Scientist: The target is an acyl carrier protein from Myxococcota: MSIADQVMQIIAEHLEKDVEELNPDALFVQDMGADSLDLSELVIAFEQTFNIRVPPEHAAQIRSPRSAIEYIEARASGAPGKTA
The starting binder is: SVFSEEKYREIFRELVRELGVEDEEDKVIVYIMVHRMVEAAEALGASEEELEEKKEELAEEIKRVLERVHQ

Folding the sequences together gives this model.
């Protein structure tokens, strides 16, 4: 399962939406109705799933599924696997 | 885990209220810091009483982080 696929699944589960309904460019708060608790829990789920640390001040960079995927892909611990 | 997801949210809401945090981006910072503290306490086998002590320490740490972010 790719990082992107895993991110989309995590978002769908936490926001109680079907993965097929997720527009990668939709904003979590403005378009999908997420609140601060939802966003925080998403960040925590990403940290745990991908074994990364997200400084709290970086949370603002994670605004949409696409931005989350980009953030995580740049920092995932499987750096050698990034050649794929 | 020893502590439920509801316990994390309970502590989050308490600290948001006690510290007067109203900004949604600041609340994300608070929640992440709470979650990390509770996870660490759980890994160490902390009791409810020990968790309460760590919550008090965290409140001071959150104040410092938020002041730094808003400089």
């Amino acid at each position: 399962m790719s990082i992107a696929d895993q991110v989309m699944q995590i978002i769908a589960e936490h926001l109680e939406k079907d993965v097929e309904e997720l527009n990668p460019d939709a904003l979590f708060v403005q378009d999908m109705g997420a609140d601060s608790l939802d966003l925080s829990e998403l960040v925590i789920a990403f940290e745990q799933t991908f074994n990364i640390r997200v400084p709290p001040e970086h949370a603002a960079q994670i605004r949409s599924p696409r931005s989350a995927i980009e953030y995580i892909e740049a920092r995932a611990s499987g750096a050698p696997g990034k050649t794929a | 885990s020893v502590f439920s997801e509801e316990k994390y949210r309970e502590i989050f809401r308490e600290l948001v209220r006690e510290l007067g945090v109203e900004d949604e981006e600041d609340k994300v910072i608070v929640y992440i810091m709470v979650h990390r503290m509770v996870e660490a306490a759980e890994a160490l086998g902390a009791s409810e009483e020990e968790l309460e002590e760590k919550k008090e320490e965290l409140a001071e740490e959150i104040k410092r982080v938020l002041e730094r972010v808003h400089q």
All structures and outcomes here are computed, with no lab measurement.

Suppose phenylalanine is introduced in place of the binder's Arg36. What happens to predicted binding?

Colleague: Probably little, so the starting design stays. Arginine forms a salt bridge with target Glu47 and a hydrogen bond to Val54's backbone, but sits near the like-charged Arg53. Phenylalanine instead rests against Arg53, perhaps an even trade.

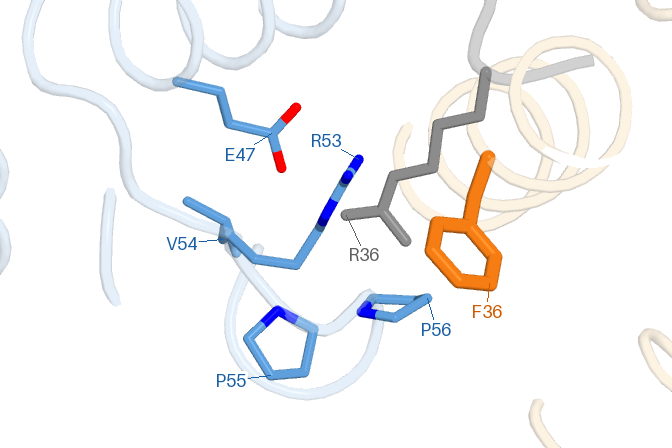
Phenylalanine in place of Arg36 near target Glu47, Arg53 and Val54, with the old side chain gray, the new orange and the target blue. Dashes in these pictures mark polar contacts in a single prediction; the description keeps to bonds found in a majority of the models.

Scientist: Is weaker binding predicted with tyrosine, valine and methionine in place of Val28, Ile29 and Arg36?

Colleague: Yes, weaker binding is predicted, with no reliable placement on the target. Val28 normally touches target Ser36 and Leu39, and Ile29 touches Pro56. Tyrosine may be too bulky, but the substitutions can't be separated.

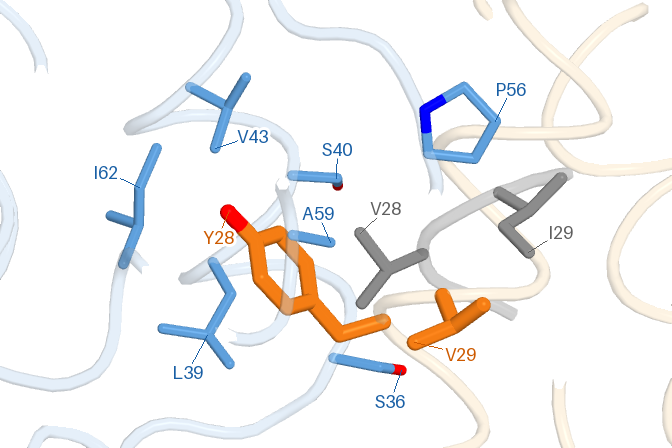
Tyrosine and valine in place of Val28 and Ile29, near target Leu39 and Pro56.

Scientist: Is it true that the candidate with arginine and lysine in place of Val28 and Ile29 is predicted to bind more poorly?

Colleague: The prediction says so, and the pose is again uncertain. Long, charged side chains probably suit the nonpolar target Leu39 and Pro56 badly.

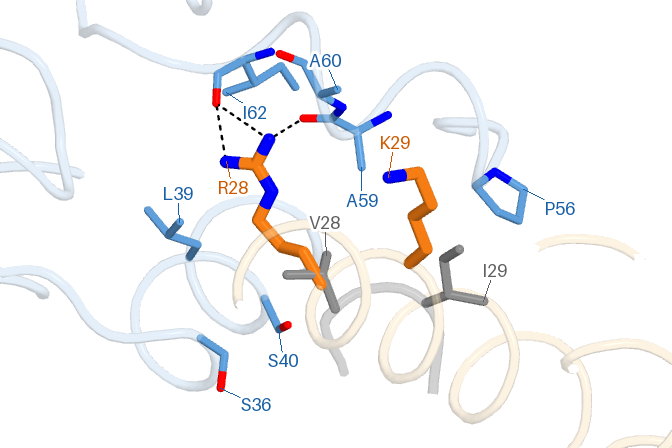
Arginine and lysine in place of Val28 and Ile29, near target Leu39 and Pro56.

Scientist: Would valine in place of Glu24 be expected to mature affinity?

Colleague: Yes, predicted affinity rises greatly, making this the best design so far. Valine gives up a hydrogen bond to target Ser36 but still touches it and reaches target Val29, which plausibly prefers a nonpolar neighbor. Binder Glu25 and Val28 gain contacts with Ala60 and Ala59, though Ile32 loses Pro56.

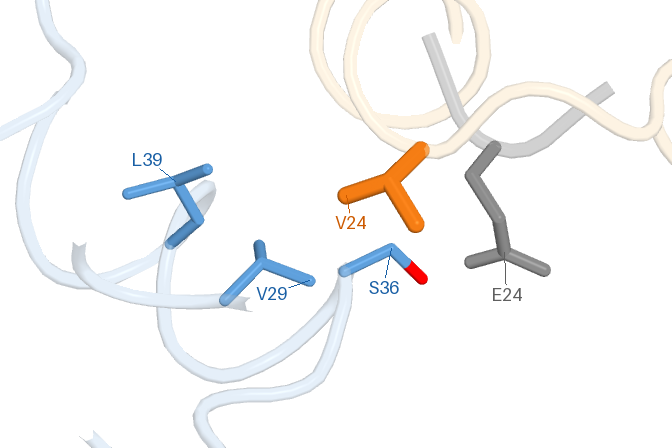
Valine in place of Glu24, near target Val29 and Ser36.

Scientist: If that design acquires histidines in place of Val28 and Val69, which way does predicted binding move?

Colleague: Sharply downward, most likely, with no dependable pose. Val28 lies against target Leu39 and Ala59, and Val69 against Glu57. A larger, polar ring could disrupt either spot.

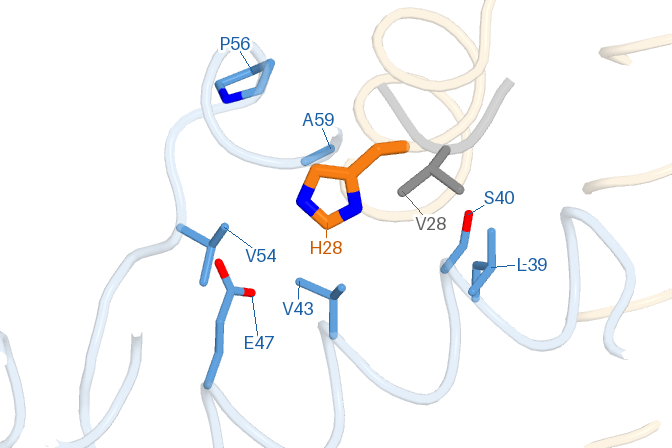
Histidine in place of Val28, near target Leu39 and Ala59.

Scientist: Suppose we put tryptophan in place of Arg9 and alanine in place of Tyr31. What happens?

Colleague: Binding is predicted to weaken. Arg9's salt bridge with target Glu41 disappears, and alanine only grazes Leu37 and Ser40, which tyrosine covers. Binder residues 24, 25 and 27 also lose contacts, suggesting a wider loosening.

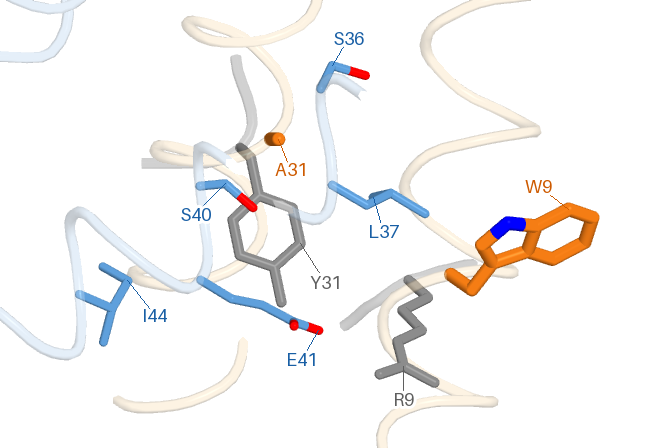
Tryptophan and alanine in place of Arg9 and Tyr31, near target Leu37, Ser40 and Glu41.

Scientist: Is poorer binding expected with phenylalanine, methionine and asparagine in place of Met33, His35 and Arg36?

Colleague: Yes, far poorer binding is expected. The originals meet target Pro56, Ile44 and Glu47, respectively. With no trustworthy pose, the contacts can't identify the cause.

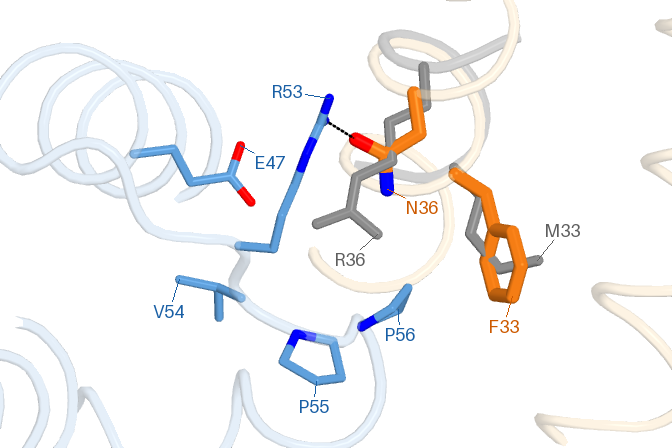
Phenylalanine and asparagine in place of Met33 and Arg36, near target Glu47, Arg53 and Pro56.

Scientist: Is the candidate with methionine, valine and glycine in place of Arg9, Phe12 and Ile29 predicted to bind less well?

Colleague: It is. Methionine keeps target Leu37 but cannot form the Glu41 salt bridge, and valine loses Phe12's faint touch on Ser36. Glycine, lacking a side chain, hardly reaches Pro56. Binder Val24 also leaves target Val29, so several losses may contribute.

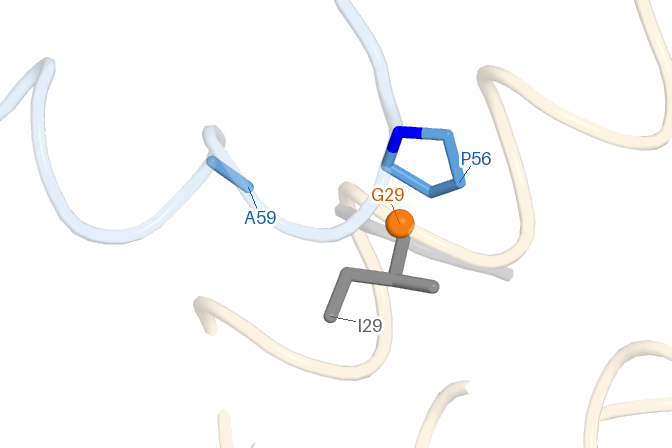
Glycine in place of Ile29, near target Pro56 and Ala59.

Scientist: Would methionine, alanine and valine in place of Glu5, Val24 and Lys27 be expected to mature affinity?

Colleague: No, predicted affinity erodes badly, and the placement becomes unclear. Glu5 has no consistent contact, but Val24 and Lys27 both touch target Ser36. Alanine may be too short to reach target Val29, though it isn't tested alone.

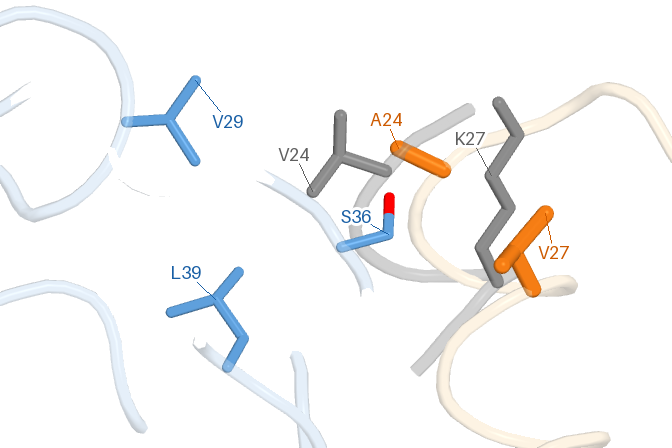
Alanine and valine in place of Val24 and Lys27, near target Val29 and Ser36.

Scientist: With leucine, arginine and aspartate in place of Ile32, Met33 and Arg36, where does modelled binding go?

Colleague: Probably nowhere, so these aren't kept. Leucine adds target Ile44 to its Val43 contact, and arginine touches Pro56 as methionine does. Aspartate exchanges the Glu47 and Val54 bonds for a salt bridge with Arg53. Gains and losses may cancel.

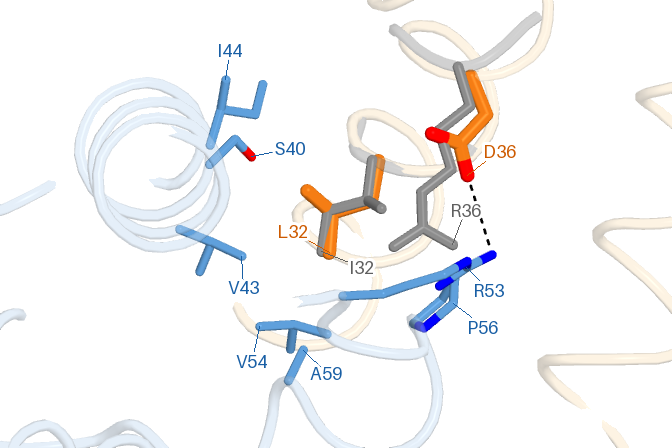
Leucine and aspartate in place of Ile32 and Arg36, near target Val43, Ile44 and Arg53.

Scientist: Suppose histidine and lysine go in place of Lys27 and Tyr31. What follows?

Colleague: Predicted binding weakens greatly, and no convincing pose emerges. Lys27 touches target Ser36, while Tyr31 covers Leu37 and Ser40. A flexible, charged lysine may be a poor replacement for that ring.

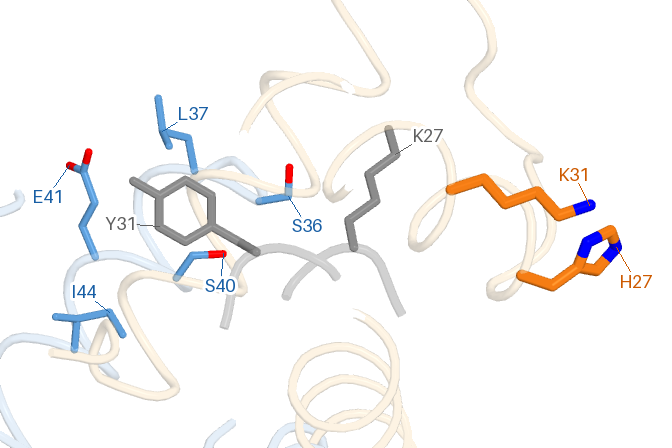
Histidine and lysine in place of Lys27 and Tyr31, laid onto the earlier design's pose near target Ser36, Leu37 and Ser40.

Scientist: Is weaker binding expected with phenylalanine in place of Ile29?

Colleague: Yes, much weaker binding is expected, without a reliable pose. Both residues are nonpolar, so the fit against target Pro56 probably depends on shape as well.

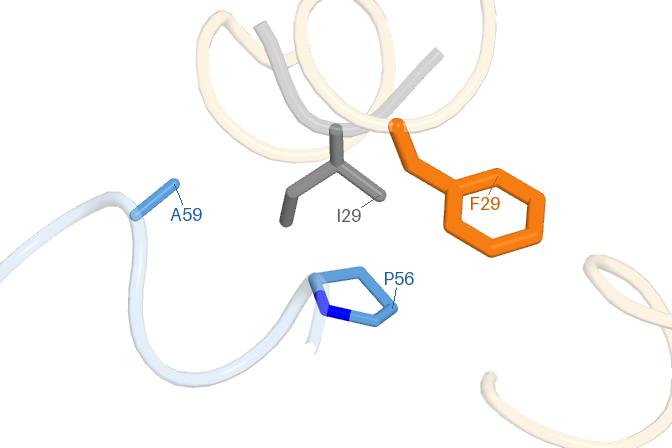
Phenylalanine in place of Ile29, near target Pro56 and Ala59.

Scientist: Is it true that lysine in place of Arg36 lowers predicted binding?

Colleague: It does. Lysine keeps the bonds to target Glu47 and Val54 but loses arginine's contact with Arg53, and binder Val24 loses target Val29. Given that phenylalanine is tolerated, touching Arg53 may matter more than pairing with Glu47.

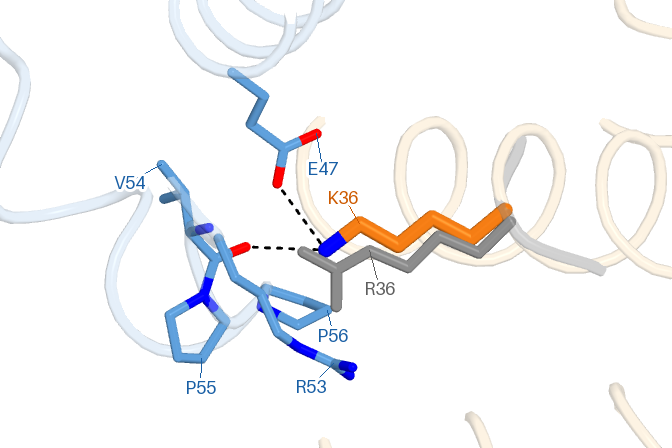
Lysine in place of Arg36, near target Glu47, Arg53 and Val54.

Scientist: Would glycine, leucine and tyrosine in place of Lys27, Ile32 and His35 be expected to mature affinity?

Colleague: Yes, predicted affinity improves, and all three join the best design so far. Leucine spans target Val43 and Ile44, and tyrosine keeps histidine's Ile44 contact. Glycine only brushes Ser36, but binder Val24's backbone gains a hydrogen bond to it. The helix may sit closer, though no single substitution earns the credit.

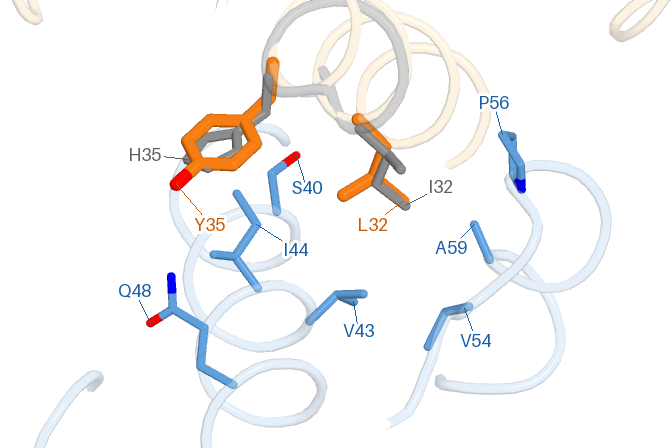
Leucine and tyrosine in place of Ile32 and His35, near target Val43, Ile44 and Gln48.

Scientist: If that design acquires tyrosine in place of Gly27 and phenylalanine in place of Tyr31, which way does computed binding move?

Colleague: Steeply downward, most likely. The new tyrosine hardly touches the target, and phenylalanine shifts from Ser40 and Ile44 toward Ser36. Binder Val24 loses its Val29 contact and hydrogen bond, and Arg9 switches from target Glu41 to Asp35. Added bulk or the missing hydroxyl could be displacing the binder.

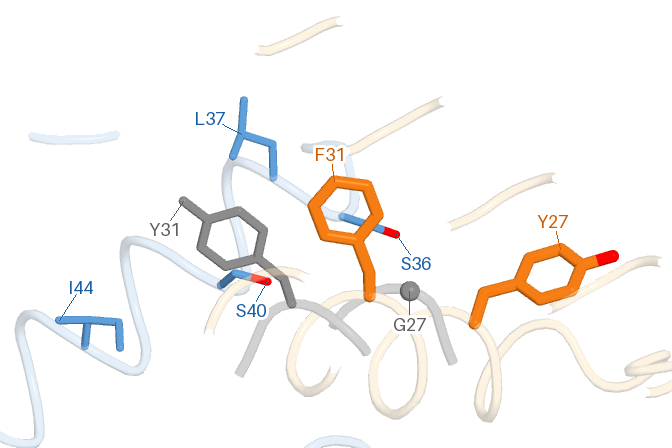
Tyrosine and phenylalanine in place of Gly27 and Tyr31, near target Ser36, Leu37, Ser40 and Ile44.

Scientist: Suppose we introduce lysine, threonine and glutamate in place of Glu5, Val28 and Val65. What happens?

Colleague: Binding is predicted to weaken a great deal. Lysine turns repulsion from target Glu41 into a salt bridge, and threonine trades Ser36 for Ser40, adding a backbone hydrogen bond. However, threonine brings polarity beside Leu39 and Ala59, and glutamate puts like charge near Glu57. Either cost might outweigh the gains.

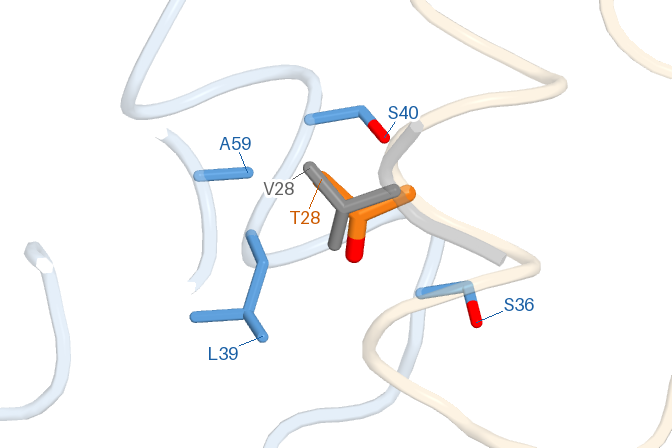
Threonine in place of Val28, near target Leu39, Ser40 and Ala59.

Scientist: Is poorer binding expected with aspartate in place of Arg36 and glutamate in place of Ala40?

Colleague: No, better binding is expected, and both are kept. Aspartate gives up target Glu47 and Val54 but turns repulsion from Arg53 into attraction, while binder Leu32 gains Ser40 and Pro56. Binder position 40 makes no consistent contact before or after, so its share is unexplained.

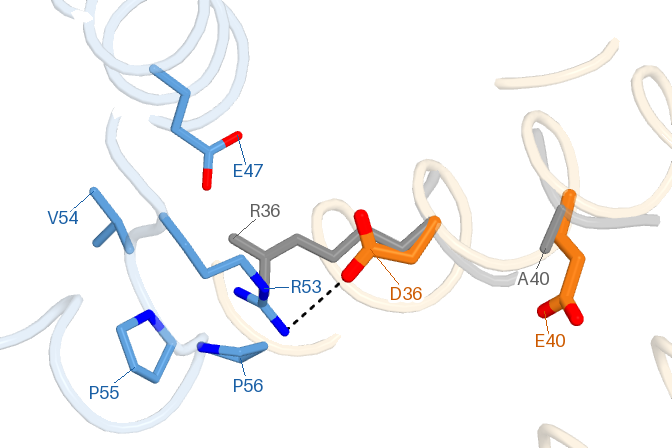
Aspartate and glutamate in place of Arg36 and Ala40, near target Glu47 and Arg53.

Scientist: Which design is best overall?

Colleague: That last candidate, with a confidently modelled interface and far better predicted binding than the start. It carries Val24, Gly27, Leu32, Tyr35, Asp36 and Glu40: SVFSEEKYREIFRELVRELGVEDVEDGVIVYLMVYDMVEEAEALGASEEELEEKKEELAEEIKRVLERVHQ

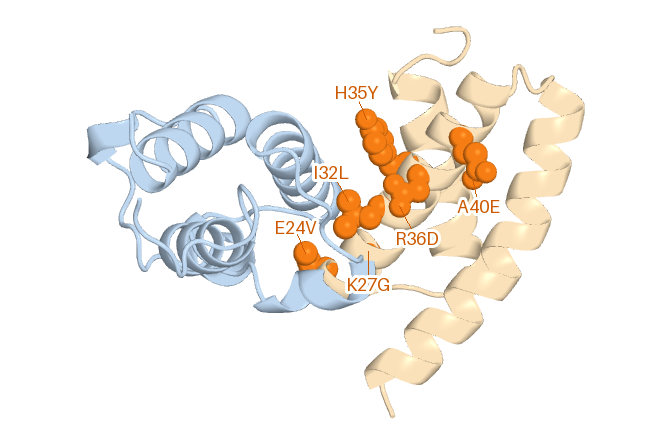
The final complex, with the target pale blue, the binder pale orange and the changed side chains as orange spheres.

Scientist: What does this target want from a binder?

Colleague: The predictions favor a largely nonpolar face on the binder's second helix. Valine at 24, against target Val29 and Ser36, is the clearest single gain. They also favor valine at 28 against Leu39 and Ala59, isoleucine at 29 against Pro56, and leucine at 32 over Val43 and Ile44. Tyrosines fit at 31, over Leu37 and Ser40, and at 35, touching Ile44 and hydrogen bonding to Gln48. Opposite charges pair binder Arg9, Glu25 and Asp36 with target Glu41, Arg63 and Arg53.

The predictions disfavor phenylalanine at 29 and lysine at 36. Less certainly, because these come in combinations, they argue against bulk at 27, large or polar residues at 28, replacing Tyr31, and negative charge near target Glu57.